Design review of a minibinder against a putative pre-16S rRNA nuclease

A tryptophan on a helix, next to a glutamate, was the most distinctive residue of the site on this putative pre-16S rRNA nuclease from Actinomycetota. The site also took in strands, charged loops and a further stretch of helical surface.

Target sequence: MRSVRVLALDLGAKRIGVAVSDSDGRVATPVTVVQRHGDKQRLHRELADLVTEWEAELVVVGLPIDLRGEVGPAAAGVLAERADLEKVLPVPVEVHDERMTTRIAERALQERGDMDGRDRRKVIDMVAASVILQDWLDARRSAEPGDRDHDE

The starting design was a helical minibinder of 76 residues: LEEVLEELKYTYKNAKDKHVKDAARALVTAIRFAINESRKVALVVAEYQLEQVTKYYGESAIGAQKLIRYVIEALQ

Structure prediction before any mutation:
């Protein structure tokens, strides 16, 4: 019964997508989008409030490495903000490679596509955070021998 | 939508099936988003949630799937 609730952030330039894991740590669910205001400290307190509300024990942040695997300006910005978040959030903050995450979210939404651009961006942001978290959860289950089958 | 929200809160508090409780918790968030921001976005998010729950749990989460479908219909 050792479920760890995990909250994931997609740290966009204008918006932050938020997702959380279920009680078994197996399925990620989109939660909301947080708009970036000019006050970074207030923004980070809003994120800390979400961590507390969901009782998360870990935060995972998407790392937007480019398709070649290089750290460009976007990824460098995320790493810097992650360092700031670690100082204020009450739980550890990890990063996770998100190279294909946004494209996966966009493809999943193309077939639903009678939505205007504003609503579509909100869905993409929320689903992208969920895809980041789902990929992280799937990798963890594969790497943890014995937890799934109890004394296999 | 307010009535659906109250039903979901009750379900989260009282359901014994953990998949149903998890679904209800997430659906409360989706309904709040529908009320405050966008009903169409909430609908797509709920449809995505149904796909993910079905993919990872299948028949072991039939109650959760039914609850998510109920909310999808209310959002339409």
């Amino acid at each position: 019964m050792r479920s760890v609730r995990v909250l994931a952030l997609d740290l966009g330039a204008k918006r932050i997508g938020v997702a959380v894991s279920d009680s078994d740590g197996r399925v990620a669910t989109p939660v909301t989008v947080v708009q970036r205001h000019g006050d970074k400290q207030r923004l980070h307190r809003e994120l800390a409030d979400l961590v507390t509300e969901w009782e998360a024990e870990l935060v995972v942040v998407g790392l937007p490495i480019d398709l070649r695997g290089e750290v460009g300006p976007a990824a460098a910005g995320v790493l810097a903000e992650r360092a700031d978040l670690e100082k204020v959030l009450p739980v550890p903050v990890e990063v996770h490679d998100e190279r294909m995450t946004t494209r996966i979210a966009e493809r999943a939404l193309q077939e639903r596509g009678d939505m205007d651009g504003r609503d579509r961006r909100k869905v993409i942001d929320m689903v992208a955070a969920s895809v980041i978290l789902q990929d992280w959860l799937d990798a963890r289950r594969s790497a943890e021998p014995g937890d799934r089958d109890h004394d296999e | 939508l307010e009535e659906v929200l109250e039903e979901l809160k009750y379900t989260y508090k009282n359901a014994k099936d953990k998949h149903v409780k998890d679904a209800a918790r997430a659906l409360v968030t989706a309904i709040r988003f529908a009320i405050n921001e966008s009903r169409k976005v909430a609908l797509v998010v709920a449809e995505y949630q149904l796909e993910q729950v079905t993919k990872y749990y299948g028949e072991s989460a039939i109650g959760a799937q039914k609850l998510i479908r109920y909310v999808i219909e209310a959002l339409q």

All structures and binding outcomes here were computer predictions, and none was measured. A script chose the substitutions, which were always in the binder and came in pairs, so neither member of a pair was tested alone.

The first candidate carried Tyr48Arg and Glu51Arg. Binder Tyr48 lay against target Pro30, Val127 and Ser130, while Glu51 only grazed target Arg112. When the pair was introduced into the starting design, predicted binding held steady, and the pair was set aside. Arg48 kept the Val127 contact and hydrogen-bonded to Ser130, perhaps offsetting the loss of Pro30. Arg51 found no lasting partner.

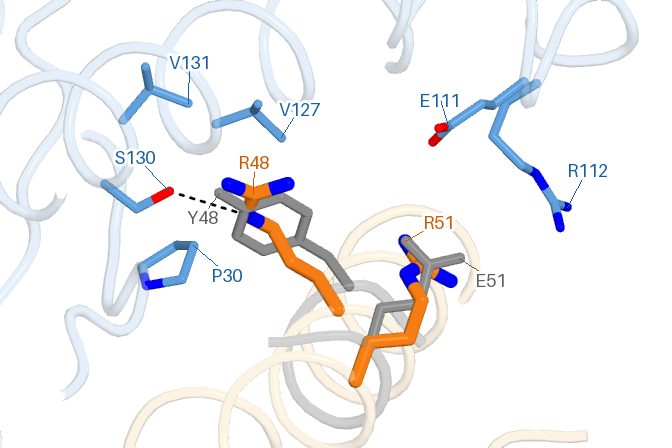
Tyr48Arg and Glu51Arg near target Pro30, Arg112, Val127 and Ser130, with old side chains gray, new ones orange and target residues blue. Throughout, dashed lines are the polar contacts of just the one model drawn; the description keeps to bonds found in a majority of the models.

Phe33Trp came with Tyr56Gly. Binder Phe33 rested on target Met126. Tyr56 touched target Val27 and Gln134 and hydrogen-bonded to Asp138 and, through its backbone, to Arg26. Under this variant, the modelled interaction was disfavoured. Trp33 met target Lys122 instead, and Gly56 kept only the backbone bond. Glycine removes packing surface and tends to loosen a helix, either of which could have contributed.

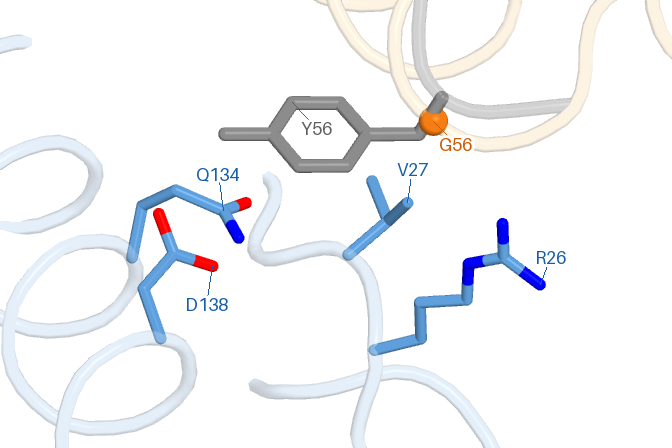
Tyr56Gly beside target Arg26, Val27, Gln134 and Asp138.

Val45Thr and Tyr48Leu altered neighbours on the binder's third helix, where Val45 sat against target Pro30 and Met126, and Tyr48 against Pro30, Val127 and Ser130. With both in place, the binder was predicted to underperform the starting design. Thr45 retained its partners, but Leu48 merely brushed target Arg112 and Val127. Leucine may have been too short for a gap that tyrosine and arginine both spanned.

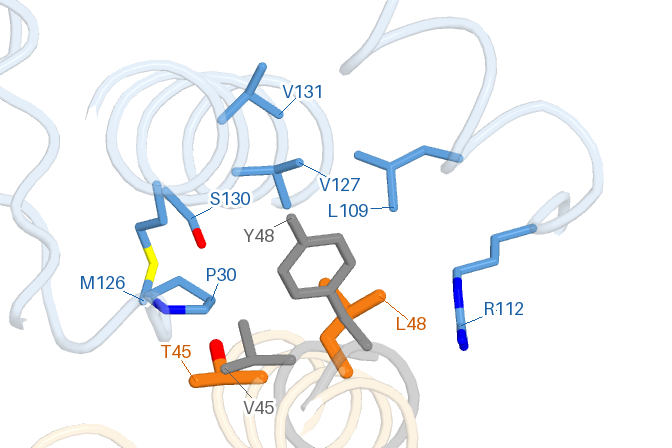
Val45Thr and Tyr48Leu with target Pro30, Met126, Val127 and Ser130.

Next came Arg25Ile and Glu37Met. Binder Arg25 lay on target Trp54 and hydrogen-bonded to the Glu53 backbone, close to the like-charged Arg5. Glu37 formed a salt bridge with target Lys122. The pair was likely detrimental to binding, according to the prediction. Ile25 touched only Trp54, Met37 simply leaned on Lys122, and binder Val45 lost target Pro30. Giving up the polar bonds probably cost more than relieving the repulsion gained.

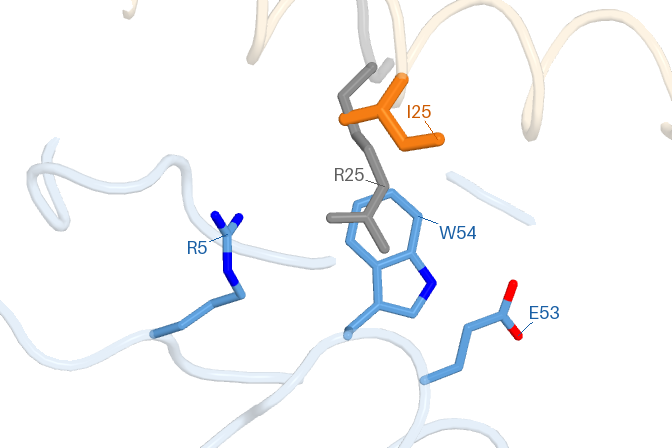
Arg25Ile among target Arg5, Glu53 and Trp54.

Ala26Pro was paired with Tyr56Met. Binder Ala26 hardly reached target Thr29, whereas Tyr56 engaged target Arg26, Val27, Gln134 and Asp138. The resulting binder was predicted to be about as tight as the starting design, which stayed. Pro26 met target Thr29 and Trp54, and Met56 lay along Arg26 and Val27 without hydrogen bonds. A gain at one position may have masked a loss at the other.

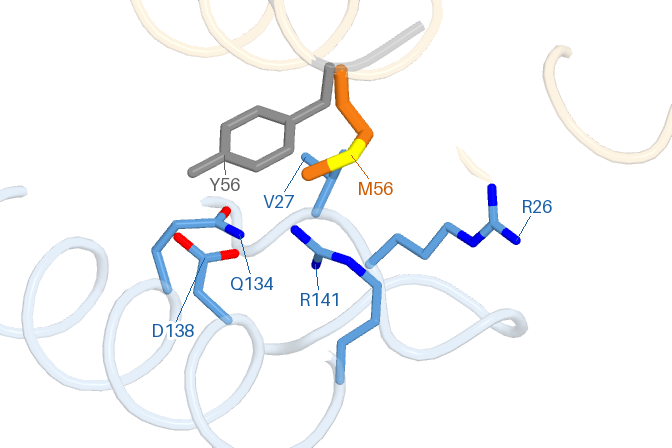
Tyr56Met near target Arg26, Val27, Gln134 and Asp138.

Another candidate combined Glu51Leu and Tyr57Gln. Binder Glu51 skimmed target Arg112, while Tyr57 covered target Arg26 and Val27 and hydrogen-bonded to Asp22. When these substitutions were introduced, predicted binding declined. Leu51 made no steady contact. Gln57 kept the hydrogen bond and Val27 but lost Arg26, suggesting that nonpolar coverage of this target loop mattered.

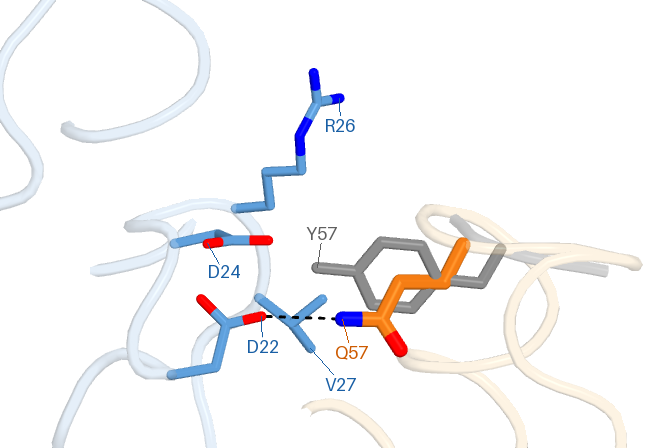
Tyr57Gln with target Asp22, Arg26 and Val27.

Ala26Tyr and Ser60Glu replaced binder residues that did little, as Ala26 grazed target Thr29 and Ser60 had no regular partner. Under this variant, the predicted interaction was favoured, and it became the best design so far. Tyr26 reached target Val20, Asp22, Thr29 and Trp54 and hydrogen-bonded to the backbone of Ser21 and Asp22. Glu60 remained unengaged, so filling the space beside Trp54 was the likelier explanation.

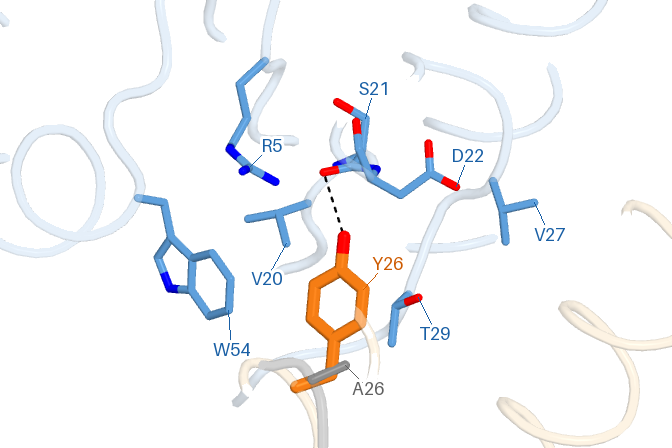
Ala26Tyr among target Val20, Ser21, Asp22, Thr29 and Trp54.

On that new background came Asp22Thr and Tyr56His. Binder Asp22 hydrogen-bonded to the side chain and backbone of target Ser23, despite lying near the target's own Asp22. Tyr56 spanned target Arg26, Val27, Gln134 and Asp138. With the pair in place, the binder was predicted to underperform the best design so far. Thr22 lost the Ser23 bonds, and His56 no longer reached Gln134 or Asp138. Either loss could have been responsible.

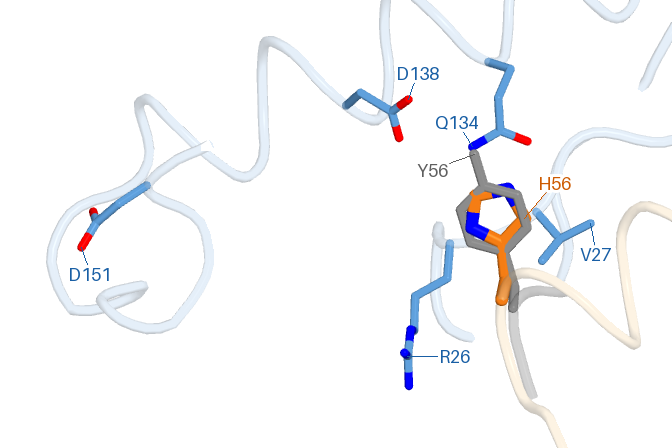
Tyr56His beside target Arg26, Val27, Gln134 and Asp138.

Tyr26Ile and Glu51Phe changed the binder tyrosine lying among target Val20, Asp22, Thr29 and Trp54, and the glutamate just within reach of target Arg112. The pair was computed to be roughly neutral for binding and was not kept. Ile26 retained only Trp54, Phe51 had no steady partner, and binder Gln52 gained hydrogen bonds to target Ala28 and Gln134. The tyrosine's wider contacts therefore looked dispensable.

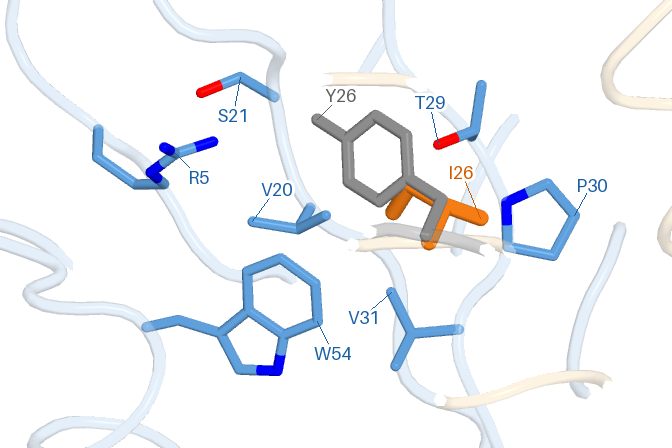
Tyr26Ile near target Val20, Ser21, Thr29 and Trp54.

Asp22Glu and Glu37Gln altered the binder's partners for target Ser23 and Lys122, respectively. The resulting binder was predicted to be about as tight as the best design so far, which stood. Glu22 still bonded to Ser23 and added a salt bridge to target Arg5, while Gln37 hydrogen-bonded to Lys122. Both remained hydrogen-bond acceptors, which may explain the tolerance.

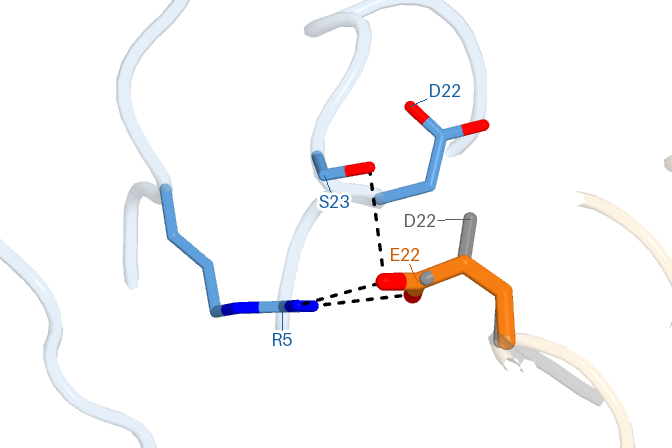
Asp22Glu with target Arg5, Asp22 and Ser23.

Ser38Ile came with Gln52Leu. Ser38, in a binder loop, hydrogen-bonded to target Asp119, and Gln52 lightly contacted target Val27 and Gln134. When both were introduced, predicted binding declined sharply. Leu52 settled on Val27, Ile38 pressed against Asp119 with no hydrogen bond, and binder Val41 lost target Lys122. Covering a carboxylate with hydrocarbon is costly and plausibly drove the decline.

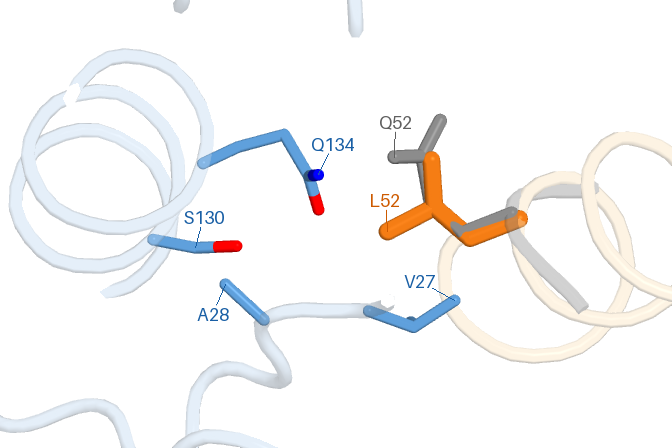
Gln52Leu beside target Val27, Ala28 and Gln134.

Ser38Lys and Val41Trp replaced that same serine, bonded to target Asp119, and the binder valine nestled among target Asp119, Lys122 and Val123. Under this variant, the modelled interaction was strongly disfavoured. Lys38 made no steady contact despite its complementary charge. Trp41 touched target Met126 instead, and binder Glu37 lost its salt bridge. This corner probably had little room for large side chains.

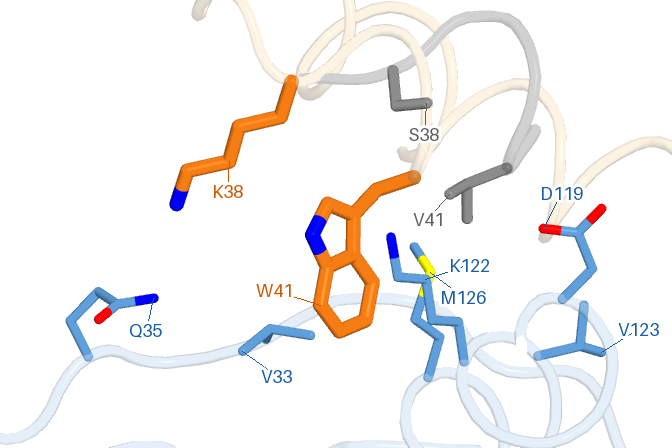
Ser38Lys and Val41Trp with target Asp119, Lys122, Val123 and Met126.

Arg25Tyr was tried with Lys40Ala. Binder Arg25 engaged target Trp54 and the Glu53 backbone, while Lys40 skimmed target Asp114, Met115 and Asp119. With these in place, the binder was predicted to fall far short of the best design so far. Tyr25 kept both partners and also lay against target Arg5, and Ala40 stayed marginal. The contacts did not explain the drop, though each substitution removed a positive charge near acidic target residues.

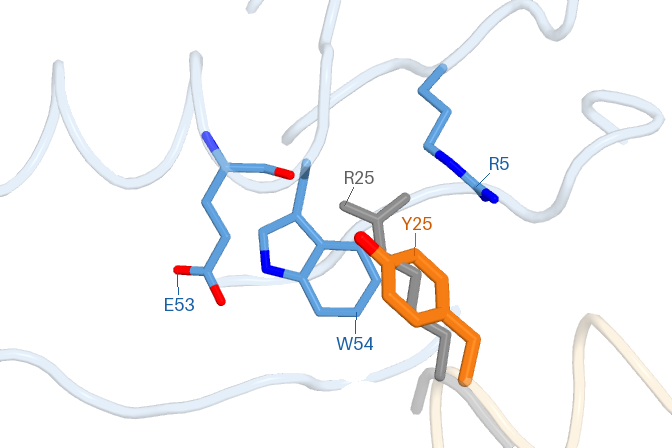
Arg25Tyr among target Arg5, Glu53 and Trp54.

Glu37Asp and Gln49Thr shortened the binder side chains that formed a salt bridge with target Lys122 and rested on target Thr29, respectively. The pair was predicted to benefit binding and was carried forward. Both contacts persisted, and binder Tyr56 gained packing against target Asp138. Shorter side chains may have done the same work with less flexibility to lose, but the contacts gave no clear cause.

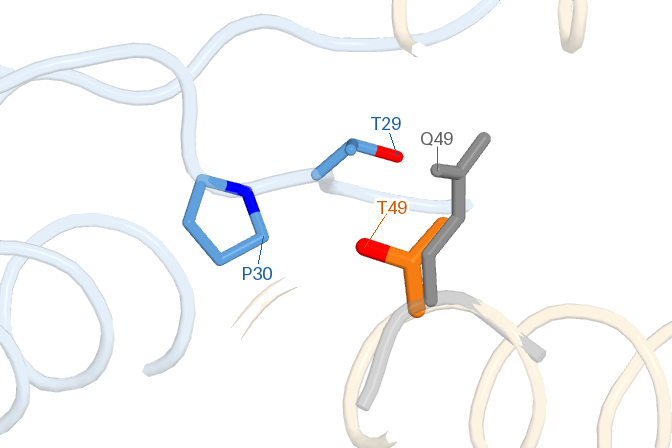
Gln49Thr next to target Thr29 and Pro30.

Then came Tyr26Val and Thr29Ala. Binder Tyr26 lay among target Val20, Ser21, Asp22, Thr29 and Trp54, and binder Thr29 now touched target Val31 and Trp54. The resulting binder was predicted to be tighter and became the best design so far. Val26 and Ala29 each contacted only Trp54. Compact nonpolar groups may have seated more easily on its ring, even though the contacts were fewer.

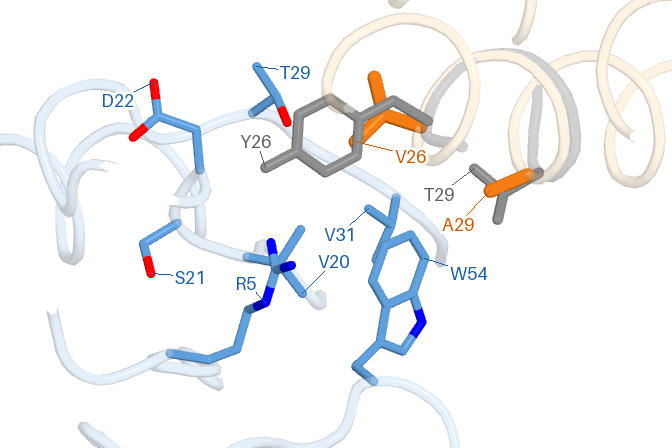
Tyr26Val and Thr29Ala with target Val20, Thr29, Val31 and Trp54.

Val45Gln accompanied Tyr57Ile. Binder Val45 sat on target Pro30 and Met126, and Tyr57 covered target Arg26 and Val27 while bonding to Asp22. When they were introduced, predicted binding held steady, and neither was adopted. Gln45 kept its partners and added hydrogen bonds to the backbone of target Pro30 and Val31. Ile57 lost the Asp22 bond but, unlike glutamine, still covered both loop residues, again pointing to the value of that packing.

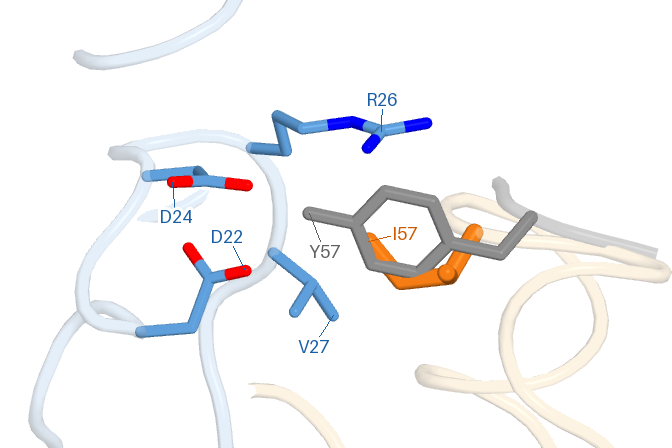
Tyr57Ile near target Asp22, Arg26 and Val27.

Glu47Leu was combined with Tyr56Arg. Binder Glu47 formed a salt bridge with target Arg112, and Tyr56 engaged target Arg26, Val27, Gln134 and Asp138. Under this variant, the predicted interaction was essentially unaffected, so it was not retained. Leu47 scarcely reached Arg112, while Arg56 kept the tyrosine's partners and formed a salt bridge with Asp138. One ion pair may have compensated for the other.

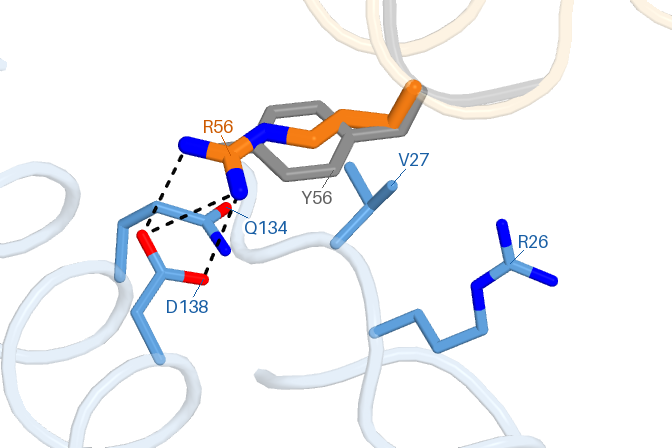
Tyr56Arg with target Arg26, Val27, Gln134 and Asp138.

The best design overall was the candidate that introduced Tyr26Val and Thr29Ala. It differed from the start by Ala26Val, Thr29Ala, Glu37Asp, Gln49Thr and Ser60Glu, and was predicted to bind far better, with a confidently modelled interface.

Final sequence: LEEVLEELKYTYKNAKDKHVKDAARVLVAAIRFAINDSRKVALVVAEYTLEQVTKYYGEEAIGAQKLIRYVIEALQ

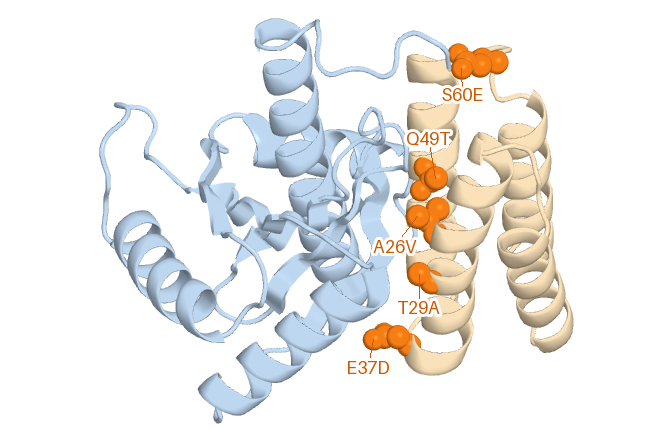
The whole final complex, with the target pale blue, the binder pale orange and side chains that differ from the start as orange spheres.

Within the limits of paired substitutions, the predictions favoured compact nonpolar residues at binder positions 26 and 29 against target Trp54, with Arg25 beside them. Around target Asp119, Lys122 and Val123, they favoured binder Ser38, Val41 and a hydrogen-bond acceptor at 37, with aspartate in the best design. Binder position 22 suited an acid able to bond to target Ser23.

Along the binder's third helix, they favoured a side chain at 48 long enough to reach target Val127, a long one at 56 (tyrosine, methionine or arginine), and a hydrophobic one at 57 covering target Arg26 and Val27. Position 51 offered no steady contact. The changes to avoid were those in the candidates with the weakest predicted binding: bulk at binder positions 38 and 41, and loss of Arg25.